Substitutions in an antibody Fv designed against heat shock protein 15

The target was heat shock protein 15 from Gammaproteobacteria, modelled with this sequence: MESVRIDSWLWAARFFKTRTLAKNAIEGGKIHIDGNRTKASKAVQSGQTVTISKGTEHFEVVVRGLSNKRGPAKVAQTLYEETTESVAKREMNSEQRKLARAAAAAPDHKPSKKERRDIQRFKRDNLE

The starting heavy (HC) and light (LC) chains, each numbered sequentially, were: VH: QVQLQESGPGLVKPSETLSLTCTVSGFSEPVLVVHWVRQAPGKGLEWLGVIASTGRSVYNTPFTSRLTISVDTSKNQFSLKLSSVTAADTAVYYCARFFDKVLDHWGQGTLVTVSS VL: EIVLTQSPDFQSVTPKEKVTITCRASQSYGNNLHWYQQKPDQSPKLLIKHISTLESGIPSRFSGSGSGTDFTLTINSLEAEDAATYYCQQYYASRITFGQGTKLEIK

A model of the two together, with the target as the first chain:
Amino acid sequence: MESVRIDSWLWAARFFKTRTLAKNAIEGGKIHIDGNRTKASKAVQSGQTVTISKGTEHFEVVVRGLSNKRGPAKVAQTLYEETTESVAKREMNSEQRKLARAAAAAPDHKPSKKERRDIQRFKRDNLE
Amino acid sequence: QVQLQESGPGLVKPSETLSLTCTVSGFSEPVLVVHWVRQAPGKGLEWLGVIASTGRSVYNTPFTSRLTISVDTSKNQFSLKLSSVTAADTAVYYCARFFDKVLDHWGQGTLVTVSS
Amino acid sequence: EIVLTQSPDFQSVTPKEKVTITCRASQSYGNNLHWYQQKPDQSPKLLIKHISTLESGIPSRFSGSGSGTDFTLTINSLEAEDAATYYCQQYYASRITFGQGTKLEIK
Repeated sequence: MESVRIDSWLWAARFFKTRTLAKNAIEGGKIHIDGNRTKASKAVQSGQTVTISKGTEHFEVVVRGLSNKRGPAKVAQTLYEETTESVAKREMNSEQRKLARAAAAAPDHKPSKKERRDIQRFKRDNLE
Repeated sequence: QVQLQESGPGLVKPSETLSLTCTVSGFSEPVLVVHWVRQAPGKGLEWLGVIASTGRSVYNTPFTSRLTISVDTSKNQFSLKLSSVTAADTAVYYCARFFDKVLDHWGQGTLVTVSS
Repeated sequence: EIVLTQSPDFQSVTPKEKVTITCRASQSYGNNLHWYQQKPDQSPKLLIKHISTLESGIPSRFSGSGSGTDFTLTINSLEAEDAATYYCQQYYASRITFGQGTKLEIK
């Protein structure tokens, strides 16, 4: 059982491109271990819950593997398991951002009859 | 106002499948995660499993071979099926909303009796 | 596997007395330890969340404390309406475990 620092682990798990970015996120209060703020040098352990705020995304993951080496994405994903709630929240927030962008892209004109029919058809298809 | 409500048959024969629906309404935000919990008469609370609006589920270990939890987000419905039931499955079945790591709203519960 | 053991299983208490219920976890998993109250023929109701935070609408005579594997629910001045069964509950990694319950009766 090796000891791995949280900054190295976040990098190895591919939440950040560099250790420096991971360290900055930790110092900025974007990373919590079991609900508590942490230091970059804090060792993580398997079974701990890590929360990560990264831009508009928020992840909650359980540590499943320890590594200080950054492998391919497939290997990096074996280091953690995202919680059921975290996946659901991220998917909901992603859909809301898509809808907000669509609304912002057409702020200067009213929807055409065709656009209204398309939206209405979309709502029917997704509600059934 | 805000509500979760369990529904389904109150009587199920042994070896058949228990099937329940939880309908959620009145919440200002979409309900993203629902847990199922049961309570045999005179006994404590027993966690059955959880499902997210994405369809992702986790089952309590004793039930992994018999339990199926599903969701229909267009109808705000979460469903539970428990196959091959016995008298030991007689219980009040609850659905509950999971929010901020707690079960903050519970349905009223529905009694399911397993008897021939 | 998390096991939550409550103590006592049952307690008969006099109104206005202080009541203490304990919950011991087999392992430490942070602050996602919660307390629920279940009155006869009713659904459970969230009482205390995250060890010590009172849910909105819950009387201040209820309090929670603890850390690590040892947690306590306290009712400072018991009222007749507090006759119920109390459960601790741990959340970890999408899974939930309940304690076996503590039944309080008045008298």

No experiments informed this work, and all structures and binding effects were predicted by computation.

Trial 1. Lysine was put in place of HC Asp100, a CDR-H3 residue with no lasting target contact. The substitution seemed inconsequential for predicted binding, and the starting design remained the template, meaning the best design so far. Lysine found no stable partner either, which probably explained why reversing the charge mattered so little.

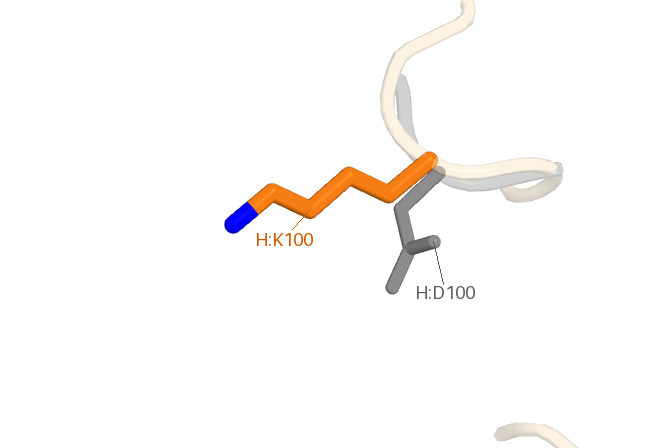
Lysine in place of HC Asp100, with the old binder overlaid on the new pose (old side chains gray, new ones orange and target residues blue, although none is near enough to appear here). These views use one predicted model apiece and draw its polar contacts as dashes; some don't hold up in repeat predictions, and the text doesn't count them.

Trial 2. Methionine was put in place of HC Lys101, which formed salt bridges with target Glu60 and Glu85. With methionine present, predicted binding fell sharply, and the template was kept. No reliable pose emerged. Methionine has much of lysine's length but no charge, so these two carboxylates probably needed a cation.

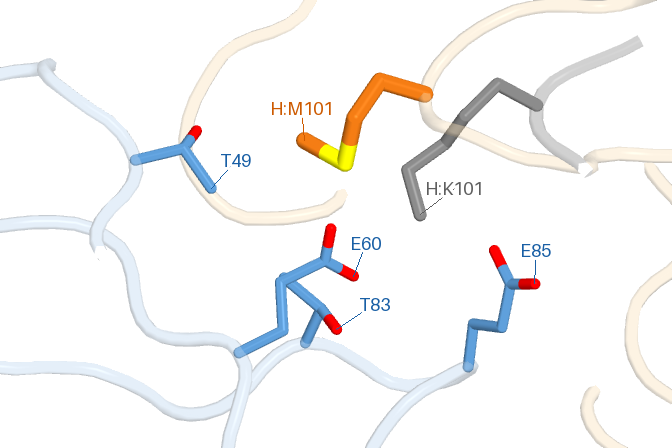
Methionine in place of HC Lys101, with target Thr49, Glu60, Thr83 and Glu85.

Trial 3. Isoleucine was put in place of HC Val33, which rested against target Glu85. Introduced into the template, it was a major setback for predicted binding and was discarded. The complex could not be modelled with confidence, though one possibility was that the site lacked room for an extra carbon.

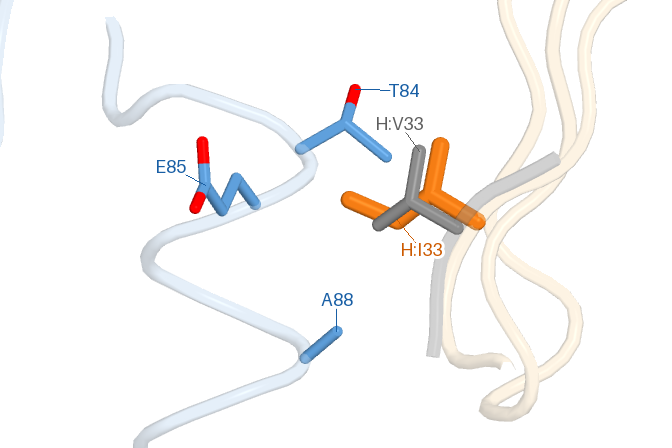
Isoleucine in place of HC Val33, with target Thr84, Glu85 and Ala88.

Trial 4. Valine was put in place of HC Pro30, threonine in place of HC Ser53, arginine in place of LC Tyr92 and glycine in place of LC Ser94. On the target, the proline touched Met92, HC Ser53 grazed Ala88, the tyrosine lay against Gly47 and hydrogen-bonded to its backbone, and LC Ser94 hydrogen-bonded to Thr84. The combination appeared strongly unfavorable to predicted binding and was dropped. Its pose was uncertain. Lost CDR-L3 hydrogen bonds may have contributed, but no substitution could be singled out.

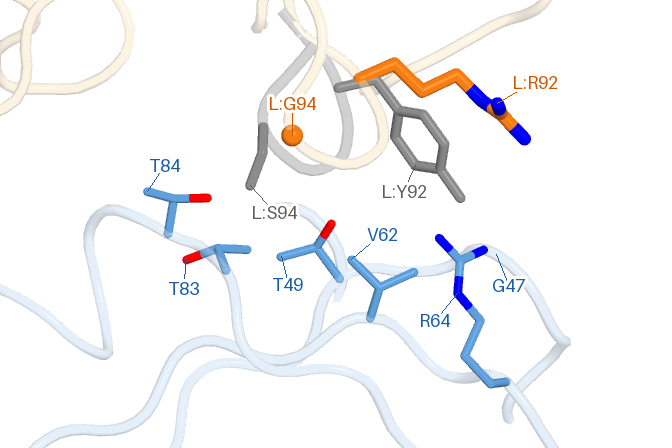
Arginine in place of LC Tyr92 and glycine in place of LC Ser94, overlaid on the earlier pose near target Gly47, Arg64 and Thr84.

Trial 5. Valine was put in place of HC Thr54, tyrosine in place of HC Arg56, leucine in place of HC Phe98 and glutamate in place of HC Asp100. On the target, the threonine touched Ala88 and Glu91, the arginine hydrogen-bonded to the Glu82 backbone and the phenylalanine met Glu85, while the aspartate had no regular partner. With these substitutions, computed binding dropped steeply, and the template stood. No dependable structure was available to show which change was responsible.

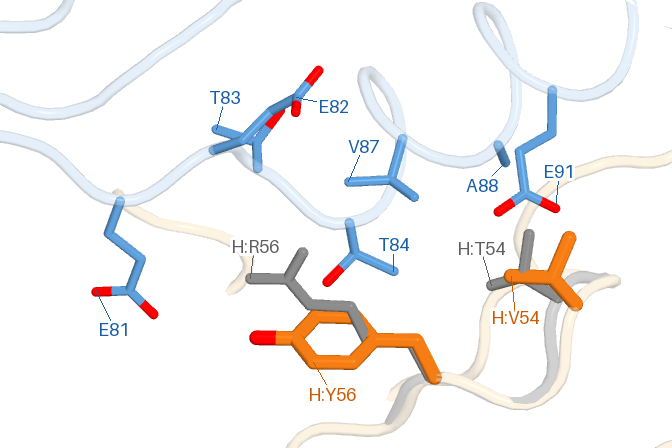
Tyrosine in place of HC Arg56 and valine in place of HC Thr54, overlaid on the earlier pose near target Glu82, Val87, Ala88 and Glu91.

Trial 6. Lysine was put in place of HC Val58, a CDR-H2 residue that only brushed target Thr84. In this binder it was an improvement for predicted binding, and the variant became the template. The lysine formed a salt bridge with target Glu81, suggesting that its length and charge engaged an acidic site that valine had left unused.

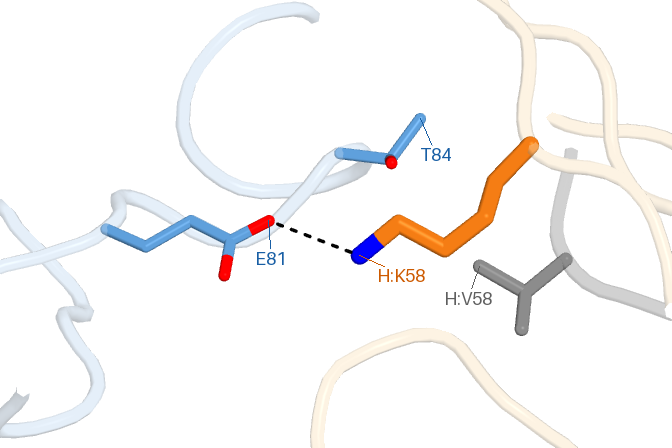
Lysine in place of HC Val58, with target Glu81 and Thr84.

Trial 7. Alanine was put in place of LC Tyr92, which still lay against target Gly47 and hydrogen-bonded to its backbone. The substitution seemed highly unfavorable to modelled binding and was not retained. The binder could not be placed reliably. A methyl group presumably offered nothing to replace the tyrosine's contacts.

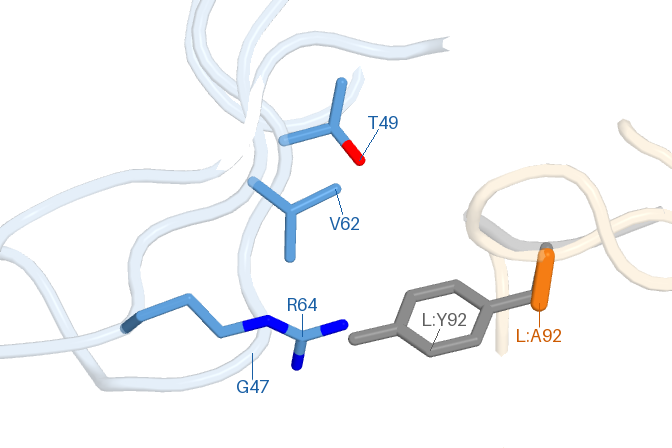
Alanine in place of LC Tyr92, overlaid on the earlier pose near target Gly47, Thr49, Val62 and Arg64.

Trial 8. Tyrosine was put in place of HC Phe27, leucine in place of HC Ala52, threonine in place of HC Arg56 and methionine in place of LC Tyr92. The phenylalanine had no persistent contact, and the alanine skimmed target Thr84 and Ala88. The arginine now touched target Val87 and formed a salt bridge with Glu91, while LC Tyr92 held target Gly47. With all four installed, predicted binding fell heavily, and the set was abandoned. The pose was too doubtful to reveal a cause.

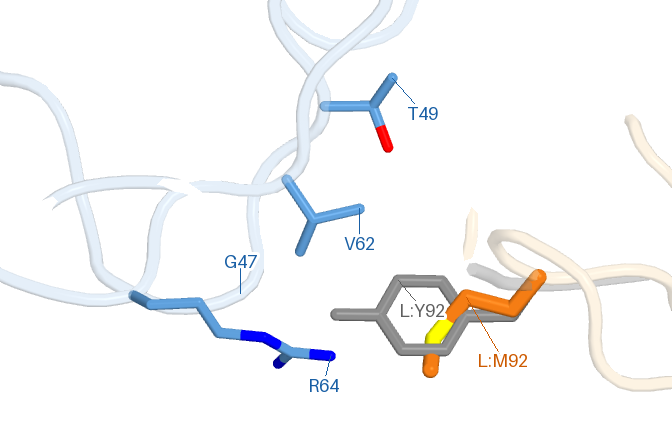
Methionine in place of LC Tyr92, overlaid on the earlier pose near target Gly47, Thr49, Val62 and Arg64.

Trial 9. Tyrosine was put in place of HC Phe98, whose ring leaned on target Glu85. Introduced alone, it was a severe setback for computed binding, so phenylalanine stayed. No trustworthy pose resulted, but the added hydroxyl may have been crowded or buried without a partner.

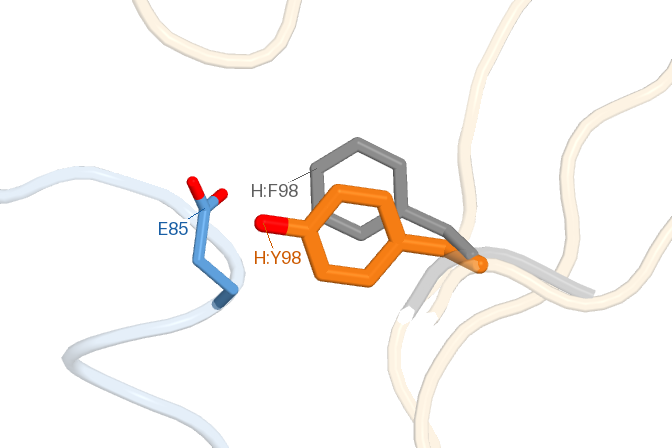
Tyrosine in place of HC Phe98, overlaid on the earlier pose near target Glu85.

Trial 10. Threonine was put in place of HC Ser28, leucine in place of HC Val33, lysine in place of HC Arg56 and leucine in place of LC Tyr92. On the target, the serine grazed Asp125 and Glu128, the valine met Glu85, the arginine engaged Val87 and Glu91, and the tyrosine held Gly47. Together the substitutions appeared very unfavorable to predicted binding and were rejected. HC Leu33 touched target Thr84, Glu85 and Ala88, and HC Lys56 touched Thr84. HC Thr28 and LC Leu92 had no stable contacts, and HC Thr54 left target Ala88. The new packing probably failed to offset the lost salt bridge and hydrogen bond.

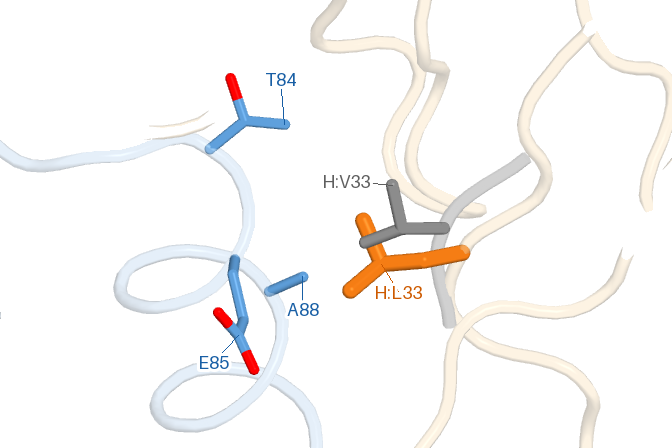
Leucine in place of HC Val33, with target Thr84, Glu85 and Ala88.

Trial 11. Tyrosine alone was put in place of HC Arg56, which touched target Val87 and paired with Glu91. With tyrosine there, predicted binding rose greatly, and this variant became the template. The tyrosine packed against target Thr84 and Val87 and hydrogen-bonded to the Glu82 backbone. HC Val50, Ala52 and Lys58 gained packing with target Thr84, Ala88 and Glu81, respectively, while HC Pro30, Leu32 and Thr54 lost theirs with target Met92, Lys89 and Ala88. A ring with a polar tip probably suited the start of this helix better than a flexible cation. The same substitution had been part of trial 5, showing how a combination could conceal a useful change.

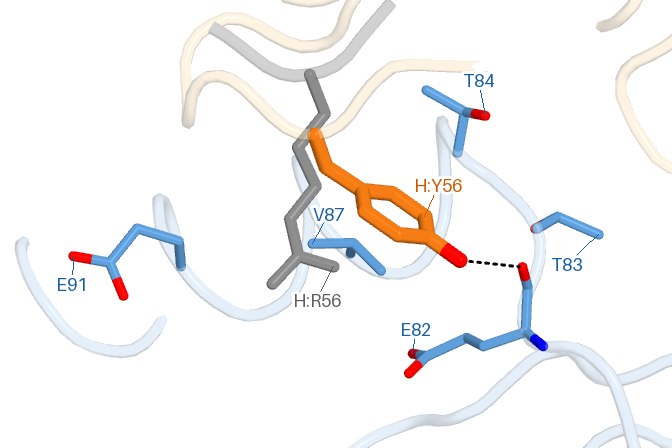
Tyrosine in place of HC Arg56, with target Glu82, Thr84, Val87 and Glu91.

Trial 12. Threonine was put in place of HC Ser28, lysine in place of HC Tyr56, valine in place of HC Lys58 and phenylalanine in place of LC Tyr92. The serine had no steady partner, HC Tyr56 covered target Thr84 and Val87, and HC Lys58 paired with target Glu81. The latter two binder residues also hydrogen-bonded to the target backbone at Glu82, as LC Tyr92 did at Gly47. In the template, the set was a large setback for modelled binding and was discarded. HC Lys56 still touched target Thr84 and Val87, and LC Phe92 met Gly47, but HC Val58 only grazed the target and HC Thr28 stayed free. The missing polar bonds were the likely cost, although nearby packing also changed.

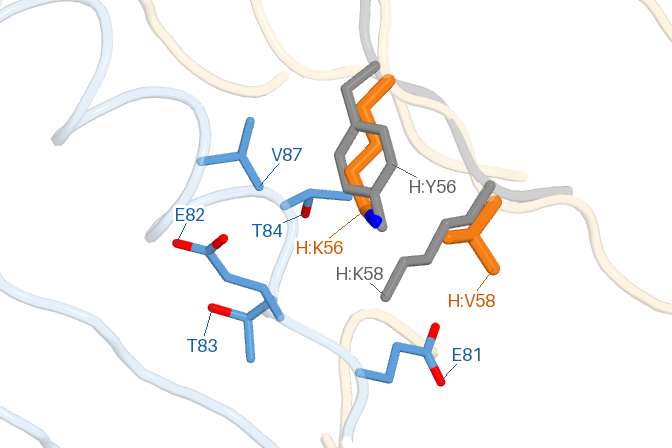
Lysine in place of HC Tyr56 and valine in place of HC Lys58, with target Glu81, Glu82, Thr84 and Val87.

Trial 13. Serine was put in place of LC Tyr92, which hydrogen-bonded to the backbone of target Gly47. It seemed strongly unfavorable to predicted binding, and the template was unchanged. Serine made no lasting contact, probably because its hydroxyl could not reach Gly47 in this pose.

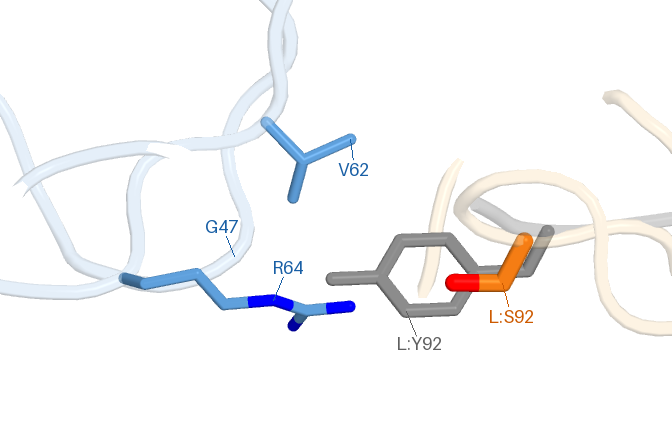
Serine in place of LC Tyr92, with target Gly47, Val62 and Arg64.

Trial 14. Threonine was put in place of HC Ser28, methionine in place of HC Val31, leucine in place of LC Tyr91 and serine in place of LC Tyr92. Neither HC residue had a stable contact, whereas the tyrosines hydrogen-bonded to target Glu85 and Gly47, respectively. With these substitutions, predicted binding rose, and all four were kept. The pose shifted, with HC Met31 lying along target Glu85, Ala88, Lys89 and Met92 and LC Ser92 hydrogen-bonding to target Arg64. HC Thr28 and LC Leu91 had no regular partners. HC Pro30 and Thr54 gained contacts, while HC Leu32, Val33 and Ala52 lost some. Methionine's packing and serine's new partner may have explained the contrast with trial 13, but no variant isolated the source of the gain.

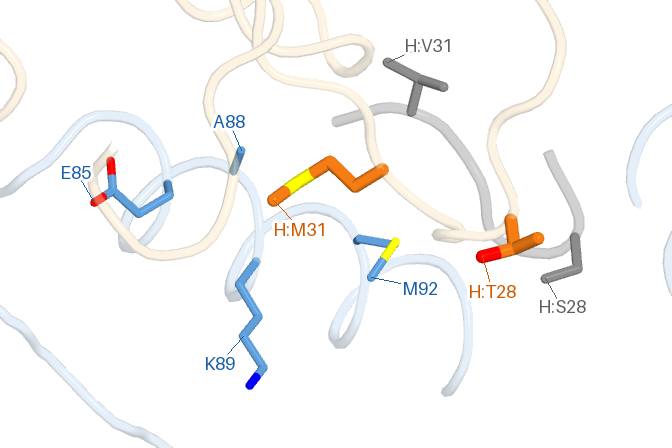
Methionine in place of HC Val31 and threonine in place of HC Ser28, with target Glu85, Ala88, Lys89 and Met92.

The best design combined the substitutions of trials 6, 11 and 14. It had a confidently modelled interface and was predicted to bind far better than the starting design. Its sequence was: VH: QVQLQESGPGLVKPSETLSLTCTVSGFTEPMLVVHWVRQAPGKGLEWLGVIASTGYSKYNTPFTSRLTISVDTSKNQFSLKLSSVTAADTAVYYCARFFDKVLDHWGQGTLVTVSS VL: EIVLTQSPDFQSVTPKEKVTITCRASQSYGNNLHWYQQKPDQSPKLLIKHISTLESGIPSRFSGSGSGTDFTLTINSLEAEDAATYYCQQLSASRITFGQGTKLEIK

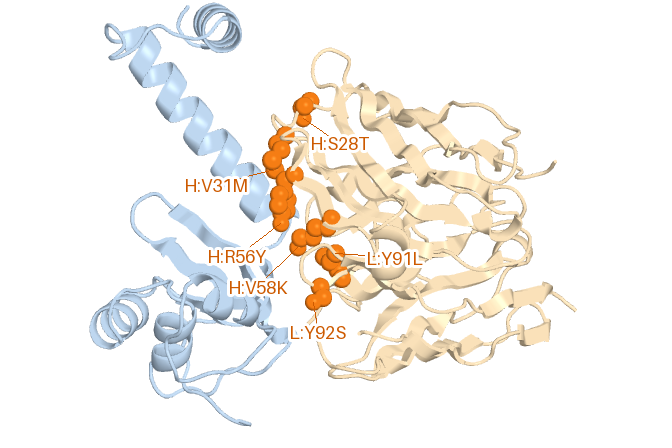
The whole final complex, with the target pale blue, the binder pale orange and side chains that differ from the start as orange spheres.

Overall, the predictions favored cations facing the target's glutamates, with HC Lys101 at Glu60 and Glu85 and HC Lys58 at Glu81. Along the target helix they favored HC Tyr56 against Thr84 and Val87 and HC Phe98 against Glu85. The best design also laid a long nonpolar side chain, HC Met31, on that helix and hydrogen-bonded to it through HC Thr54 and LC Ser94. LC position 92 fared best with a hydroxyl that had a partner, either tyrosine at target Gly47 or, in the shifted pose, serine at target Arg64. The predictions argued against removing the charge of HC Lys101, enlarging HC Val33, adding a hydroxyl to HC Phe98, or shortening LC Tyr92 without compensating contacts.